Student: The target is PTS sugar transporter subunit IIA from Mycoplasmopsis, possibly just one domain of it: MKFEIKNLINENSIFLNVQGQSHDEVLENICIMLEKNNFIENAQKFFNALIYRENIMSTALNDQIAVPHGISSTVLKPFVALVRLENEIDWNAKDNKPVKLLFVIGTSKTDRDHQIDILQMISLLSLDEQLIEFFLKTNDTEKIKNMIDEKDLYIY

The starting design is a 78-residue minibinder: MKKRKIRILFNQFGHIIGYLAEVSGNPELKDFVKKYKSANDEEKKEILKELKEFLKNGSPIFQKAIKIIEKLAKAIEE

Predicted complex (target, then binder):
Amino acid sequence: MKFEIKNLINENSIFLNVQGQSHDEVLENICIMLEKNNFIENAQKFFNALIYRENIMSTALNDQIAVPHGISSTVLKPFVALVRLENEIDWNAKDNKPVKLLFVIGTSKTDRDHQIDILQMISLLSLDEQLIEFFLKTNDTEKIKNMIDEKDLYIY
Amino acid sequence: MKKRKIRILFNQFGHIIGYLAEVSGNPELKDFVKKYKSANDEEKKEILKELKEFLKNGSPIFQKAIKIIEKLAKAIEE
């Protein structure tokens, strides 16, 4: 099955200026927003899945980016949320740098094998320094969505 | 630029190992996660060699992970 980035990230899964003073607080707030926008059925359940994964190994990537990801029956269909935080937050990164940009990934248990496909795609996006800089600075969700659509990334 | 790409790649390989450990419950993969977390770049290269050997005759998700690691490594060359 082919996954395209433009089908995984919608305008209602692009969240700018997300509040929180800690790793856990930020993830709790994001899960509430995901529940409100019908990406997940239960915010607490998905939060627990994200924390379970994070405790295995930090999801920090590089250049202020992290990829929090979780597998949970509460996920309605595979999604990616692009999240920019109001504050830089410690993510237990090996380089000891805080994060500001998150790609939050959710899959159900039946779709869980697609999680590494999505991680691959996010890696390819993250390699593009100019694109990441655009995500960090742009205040218009529609412009962000249009840029993502232009990239036309997909996984077989 | 190359240093940045290598850093992103090594971190994402760690996330792939973490995923495999999570979905399989395999204690050897959990050990790979622990080793990888504390490794420097040269050690990470050796751990990835060992990992690919461990995964090569495994389930379809193990084969998929090898393919993804190889595709991402090629992306550094571009």

How does it sit?

Tutor: The structures and all effects on binding here are computed predictions, not measurements. The binder's first helix, from R4 to V23, lies between the target's loop around L61 and its helical stretch from R112 to L127. The binder's fourth helix leans on target I116 and Q120, and its second reaches target I56 and M57.

Student: Binder A65, in the fourth helix, only grazes target I116. True or false: A65Q would boost the binder's affinity for the target.

Tutor: False; predicted affinity drops sharply, and the mutant has no reliable placement on the target. There may be little room here for anything longer than alanine.

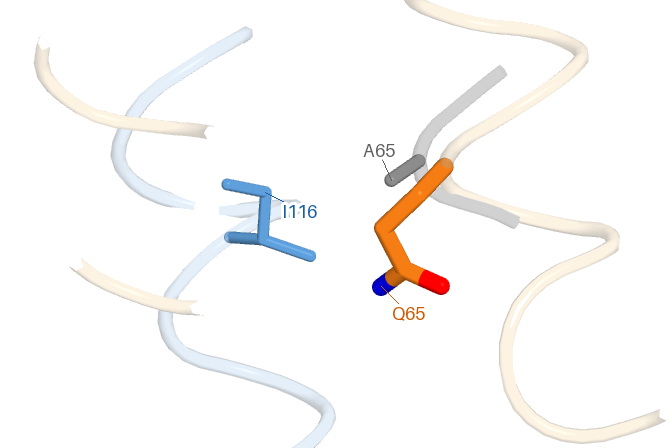
A65Q beside target I116, with the old side chain gray, the new one orange and target residues blue. Each close-up shows one of several predicted models, with close polar atoms joined by dashes; the text follows the consensus of the predictions, so the two can differ.

Student: In the same helix, I68 rests against target I116 and Q120. Rate I68F: helps, hurts, or neutral?

Tutor: It hurts predicted binding badly, and no convincing complex forms. Phenylalanine is hydrophobic too, but its broad, rigid ring probably fits poorly where branched isoleucine sat.

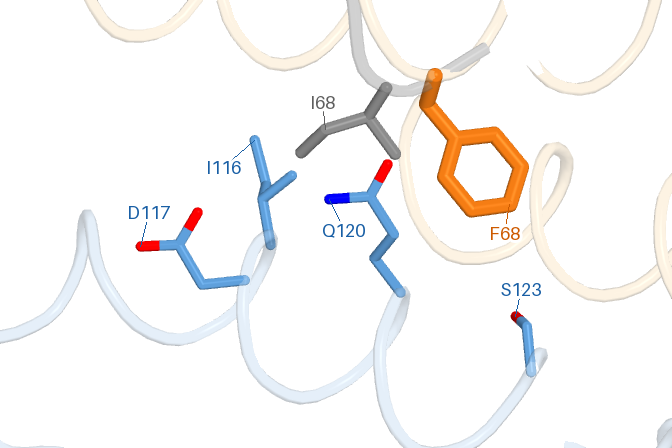
I68F with target I116, D117, Q120 and S123.

Student: I8, in the first helix, contacts target L61, S126 and L127. What does I8P do to the strength of the complex?

Tutor: It greatly weakens the modelled complex, leaving the binder's position uncertain. Proline cannot donate a backbone hydrogen bond, so it likely distorts the helix as well as giving up isoleucine's packing.

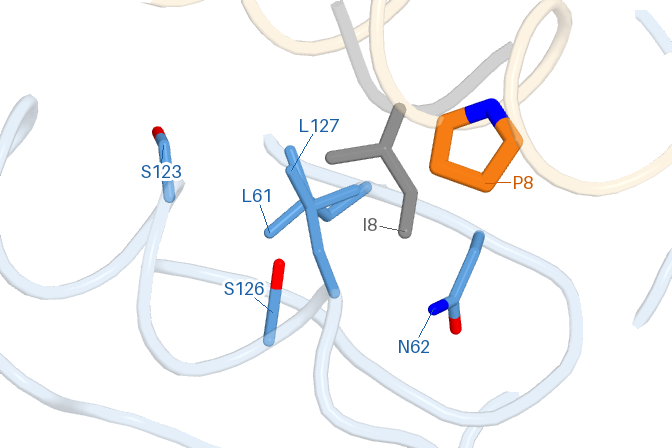
I8P with target L61, N62, S123, S126 and L127.

Student: Binder K5 lies against target L127, while N11 touches target L61 and hydrogen-bonds to its backbone. Is K5Q/N11D likely to make the binder stickier?

Tutor: No, it is predicted to be much less sticky, with no dependable binding arrangement. Aspartate lacks asparagine's side-chain hydrogen bond donor, and glutamine is shorter than lysine, but this pair cannot show which matters.

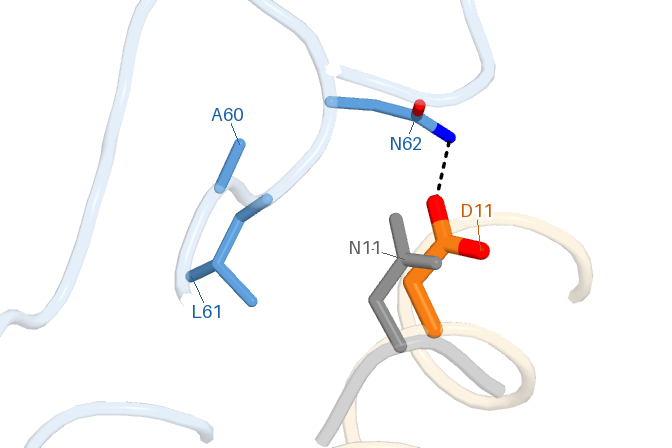
N11D beside target A60, L61 and N62.

Student: Y19, in the first helix, nestles among target I71, R112, Q115 and I116, hydrogen-bonding to D113 and the backbones of R112 and D113. K37, in the second, touches target M57. Say whether Y19F/K37E raises binding.

Tutor: It does in the prediction, and this becomes the best design so far. F19 keeps the packing without the hydrogen bonds, so the hydroxyl seems dispensable. E37 still touches target M57 and adds a backbone hydrogen bond to target K94, whose positive charge may prefer glutamate nearby. Neither mutation can be credited alone.

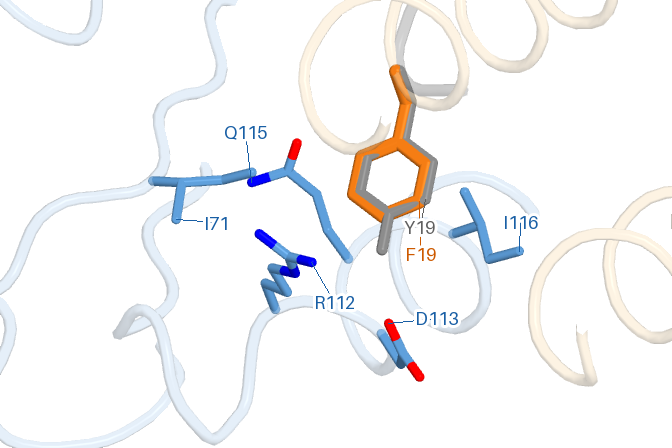
Y19F among target I71, R112, D113, Q115 and I116.

Student: Say we engineered E22I/S38K into that design. E22, in the first helix, lies on target Y52 and I56; S38, in the second, just brushes target K94. Gain, loss, or no real change?

Tutor: A large predicted loss, with no trustworthy fit. The new lysine may repel target K94, or isoleucine may be a poor substitute for flexible, charged glutamate.

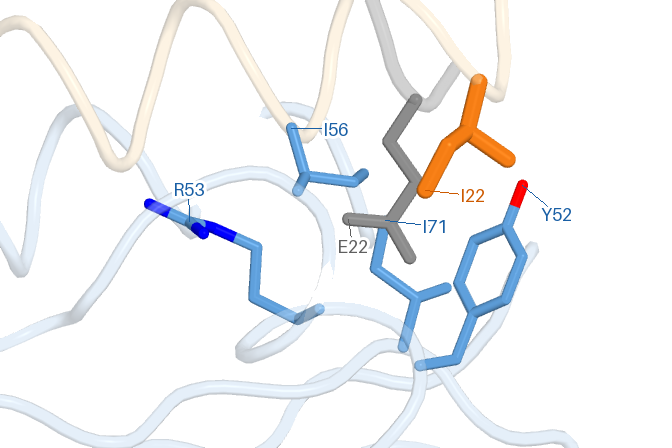
E22I laid onto the earlier design's pose, with target Y52, R53, I56 and I71.

Student: Binder Q12 contacts target L61 and L119, hydrogen-bonding to S123 and the L119 backbone. F19 sits among target I71, R112, Q115 and I116. True or false: Q12L/F19I would boost affinity.

Tutor: False; predicted affinity stays about level, so neither mutation is kept. L12 packs against target L119, Q120 and S123, and I19 against target H69, Q115 and I116. Both sites seem to accept nonpolar side chains, though a gain at one could mask a loss at the other.

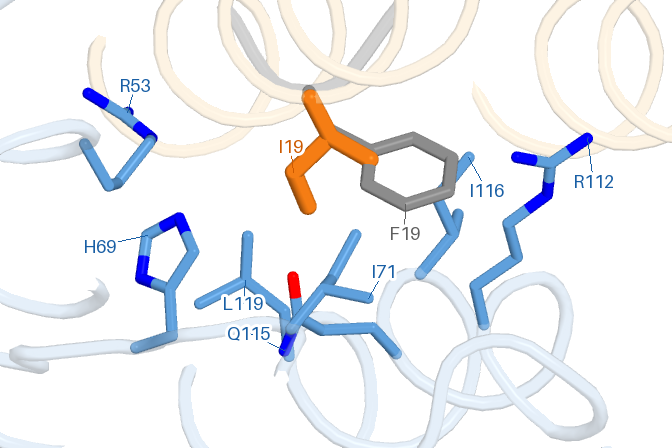
F19I with target R53, H69, I71, R112, Q115, I116 and L119.

Student: Back to A65 and its faint contact with target I116. Does A65K help, hurt, or make no difference?

Tutor: It hurts severely in the prediction, and no credible pose emerges. The target's acidic D113 and D117 are nearby, yet lysine fares like glutamine, which suggests size is the problem.

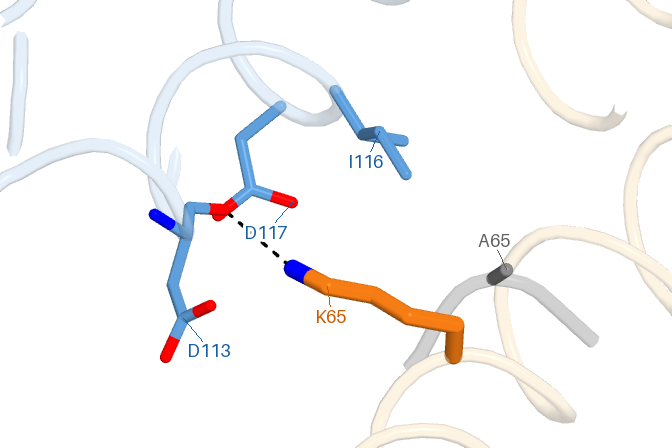
A65K near target D113, I116 and D117.

Student: What does I68R do to the strength of the complex, replacing the isoleucine on target I116 and Q120?

Tutor: It is predicted to weaken it greatly. R68 keeps both contacts, forms a salt bridge with target D117, and hydrogen-bonds to target Q120 and the Y156 backbone. But binder Q12, H15 and L72 each lose a contact. The polar bonds probably don't repay the loss of a compact hydrophobic side chain.

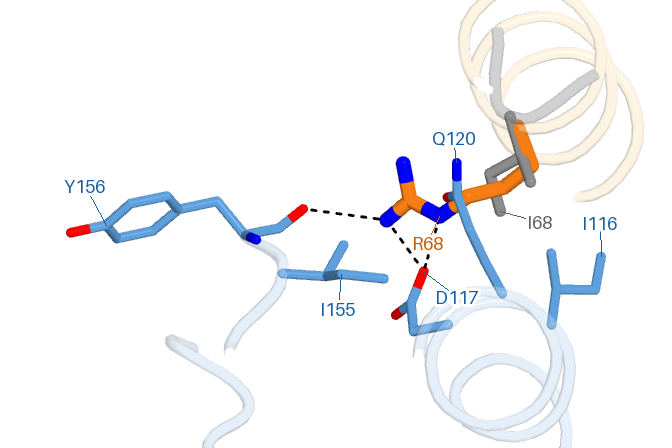
I68R with target I116, D117, Q120, I155 and Y156.

Student: R4, early in the first helix, forms salt bridges with target D63 and E129 and hydrogen-bonds to the backbone of target S126 and L127. Is R4L likely to make the binder stickier?

Tutor: No, the prediction is less sticky. L4 merely touches target E129. Acidic side chains and the free carbonyls at a helix end suit arginine, and leucine can bond with neither.

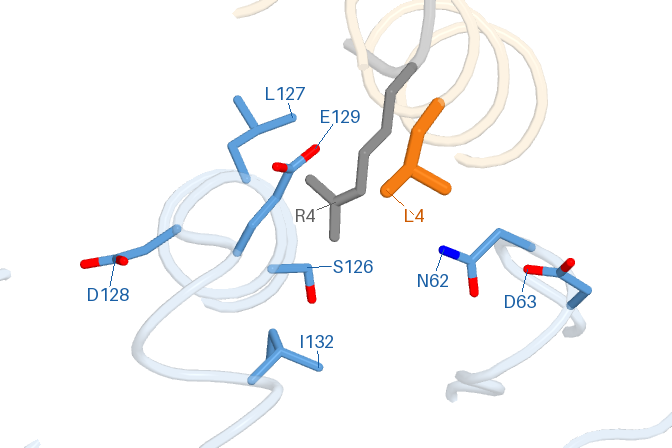
R4L with target N62, D63, S126, L127, D128, E129 and I132.

Student: Say whether N11D alone raises binding, replacing the asparagine bonded to the backbone of target L61.

Tutor: It doesn't; it lowers predicted binding. D11 still touches target L61 but bonds to target N62 instead, and binder Q12 loses its hold on target L119. Asparagine's bond may help align the helix. The drop is milder than with K5Q/N11D, hinting that K5Q contributed, although the parent designs differ.

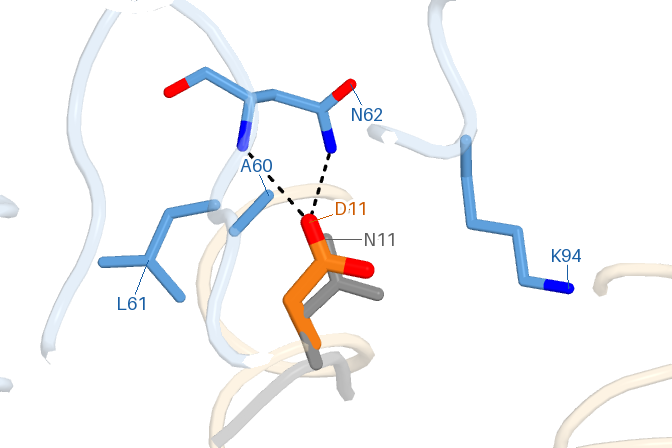
N11D with target A60, L61, N62 and K94.

Student: Suppose we made N11Q/V33N, changing that asparagine and the second-helix valine that lies on target I56 and M57. Gain, loss, or no real change?

Tutor: A large computed loss. Q11 touches target L61 without the hydrogen bond, and N33 keeps target M57 but loses I56. Glutamine may be too long for the bond, and asparagine too polar for that patch; their shares can't be separated.

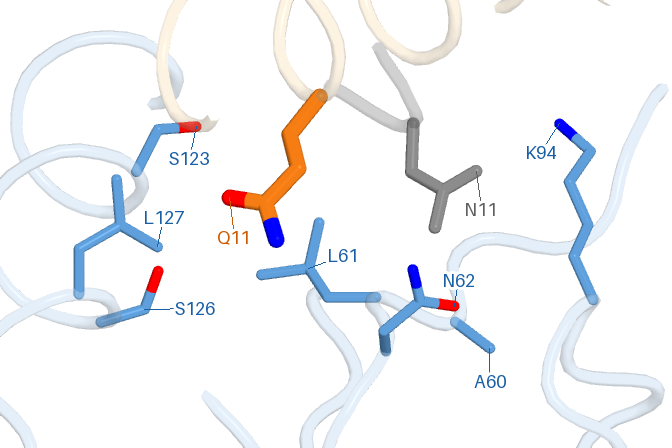
N11Q with target A60, L61, N62, K94, S123, S126 and L127.

Student: N11W/K71H again replaces the asparagine at target L61, plus a fourth-helix lysine that skims target Q120. True or false: it would boost affinity.

Tutor: False; predicted affinity goes down. W11 packs against target A60, L61, V67 and L119 and bonds to the A60 backbone, while H71 stays marginal. The bond to target L61 is gone, and binder R4 and I8 lose contacts at target L127 and S126. The ring may displace the helix, though K71H could also contribute.

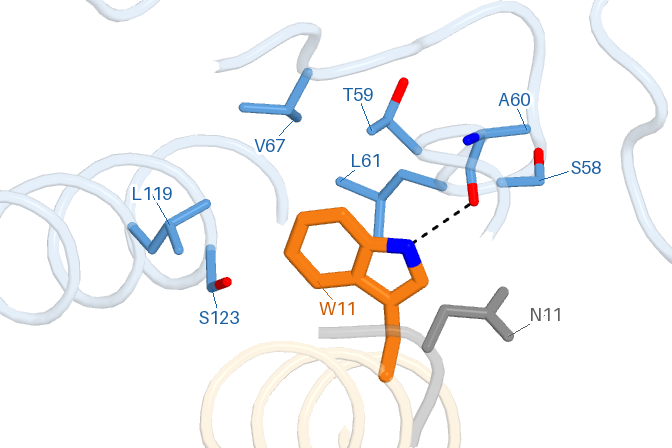
N11W with target S58, T59, A60, L61, V67, L119 and S123.

Student: In the best design so far, I8 rests on target S126 and L127. How would you rate I8Y?

Tutor: It hurts predicted binding heavily, and the binder finds no clear seat. The space between the target's loop and helix probably suits isoleucine's shape and cannot take a tyrosine ring.

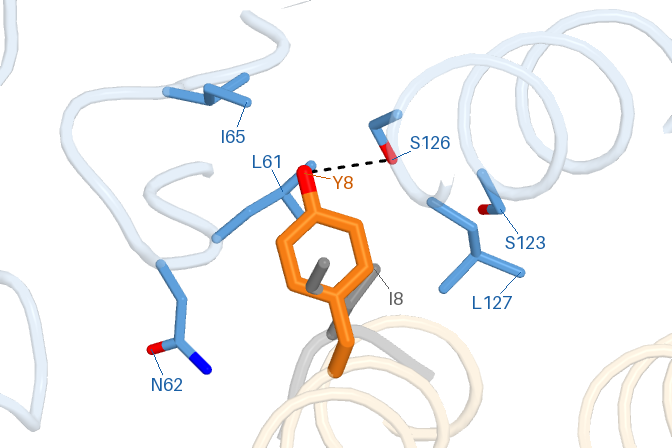
I8Y with target L61, N62, I65, S123, S126 and L127.

Student: Q12 touches target L61 and L119 and hydrogen-bonds to S123 and the L119 backbone. What does Q12F do to the complex?

Tutor: It strengthens the modelled complex, and joins Y19F/K37E in the best design so far. F12 packs against target L119, Q120 and S123. The hydrogen bonds go, as does binder R4's salt bridge to target D63, but covering this surface with a ring apparently outweighs them. Leucine reached the same residues without a gain, though it is smaller and came with F19I.

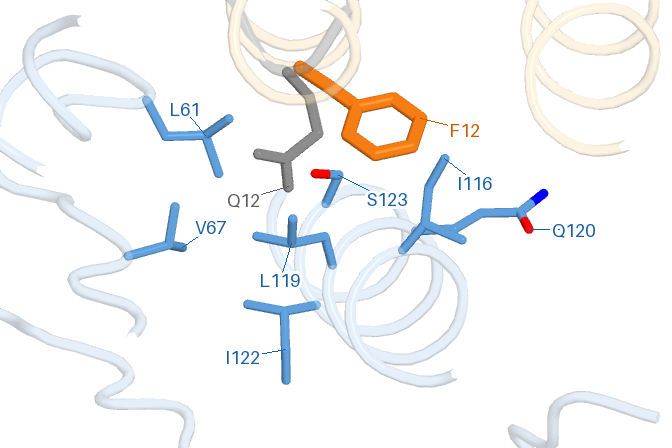
Q12F with target L61, V67, I116, L119, Q120, I122 and S123.

Student: With F12 in place, is I68N likely to make the binder stickier than isoleucine on target I116 and Q120 does?

Tutor: No, it is expected to be far less sticky. N68 keeps both contacts and hydrogen-bonds to target D117 and the I116 backbone, but binder I8 and H15 lose touch with target L61. As with arginine, polar bonds seem a poor trade for hydrophobic fit.

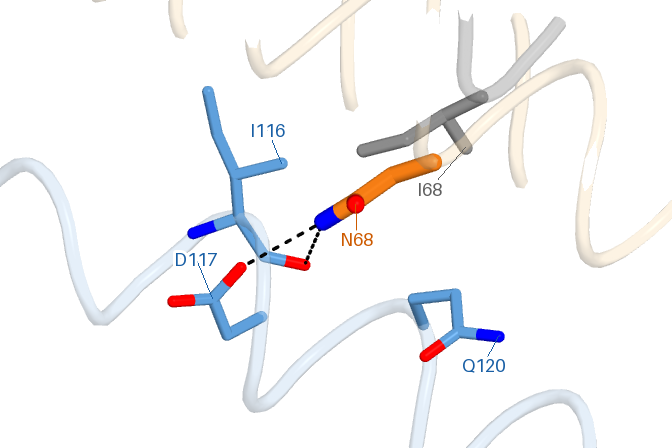
I68N beside target I116, D117 and Q120.

Student: Say whether I68T raises binding at that same site on target I116 and Q120.

Tutor: It doesn't; predicted binding falls, though less than with asparagine. T68 reaches only target I116, and binder I16 loses its contact with that residue. Threonine shares isoleucine's branching, which may soften the loss, but is smaller and more polar.

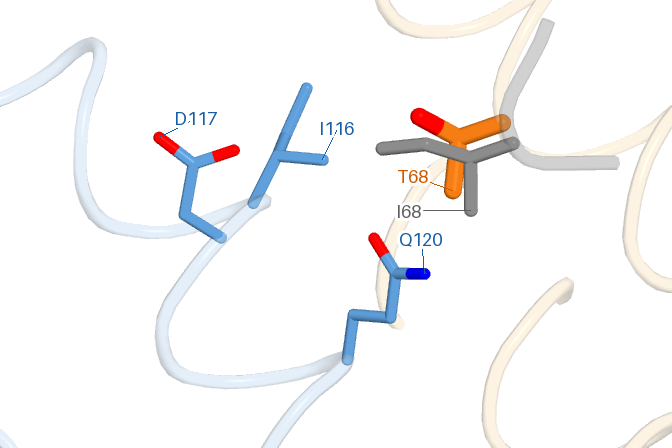
I68T beside target I116, D117 and Q120.

Student: I8 now contacts target L61, N62, S123, S126 and L127, and I61, in the binder's fourth helix, touches target D113. Would I8R/I61T bring a gain, a loss, or no real change?

Tutor: A large predicted loss. R8 forms a salt bridge with target D63 and bonds to the S126 backbone, but packs only against L61. T61 adds a hydrogen bond to target D113. Lost packing at position 8 would fit the earlier mutants there, though I61T may share the blame.

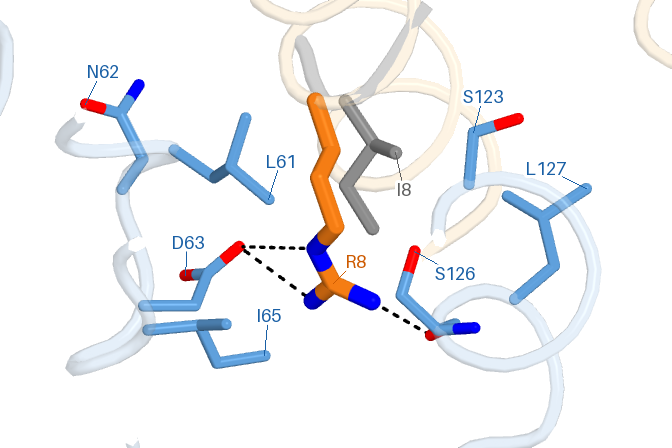
I8R with target L61, N62, D63, I65, S123, S126 and L127.

Student: P60, in the binder's fourth helix, has no consistent contact with the target. True or false: P60L would boost affinity.

Tutor: False; predicted affinity stays about level, and the mutation isn't kept. Leucine makes no lasting contact either, so this position probably contributes little directly.

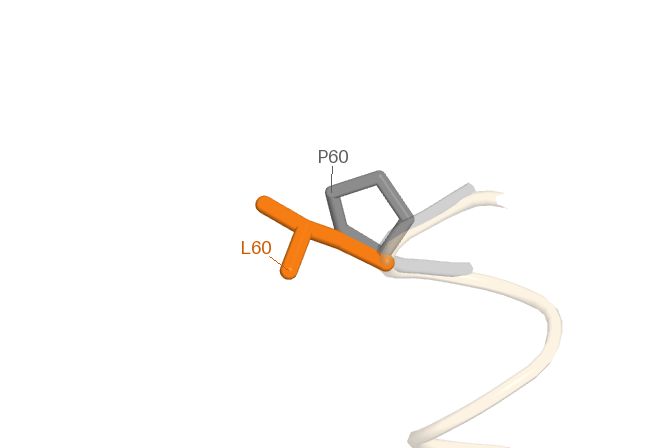
P60L, with no target residue close enough to draw.

Student: Which design is best overall?

Tutor: The one carrying Q12F/Y19F/K37E. Its predicted binding is far better than the starting design's, and its interface is modelled with confidence: MKKRKIRILFNFFGHIIGFLAEVSGNPELKDFVKKYESANDEEKKEILKELKEFLKNGSPIFQKAIKIIEKLAKAIEE

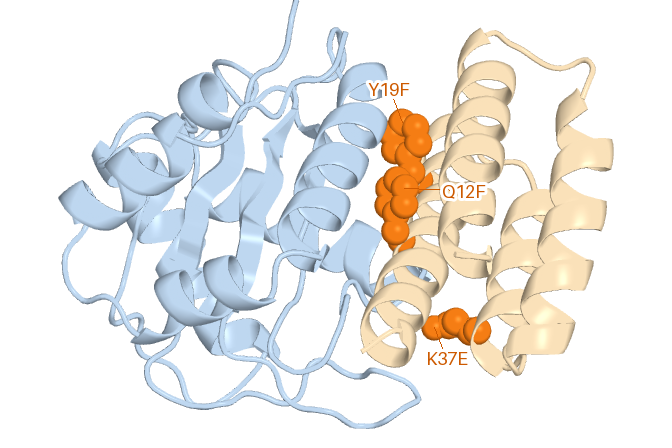
The final complex, with the target pale blue, the binder pale orange and the side chains that differ from the start as orange spheres.

Student: So what does this target want from a binder?

Tutor: The predictions favor a nonpolar stripe along the first helix: I8 between target L61 and L127, F12 on target L119, Q120 and S123, and F19 on target R112, Q115 and I116. The fourth helix supports it with isoleucine at 68 and a small alanine at 65.

They also favor a few well-placed polar groups: R4 at target E129 and the neighboring helix end, and N11 at the target L61 backbone. Binder H15 bonds to the same loop, though it was never varied. V33 and E37 cover target M57, but changes there came only in pairs.

They disfavor long side chains at 65, rings at 8 or 68, proline at 8, and replacing R4 or N11. Above all, they argue against trading snug hydrophobic packing for extra hydrogen bonds or salt bridges.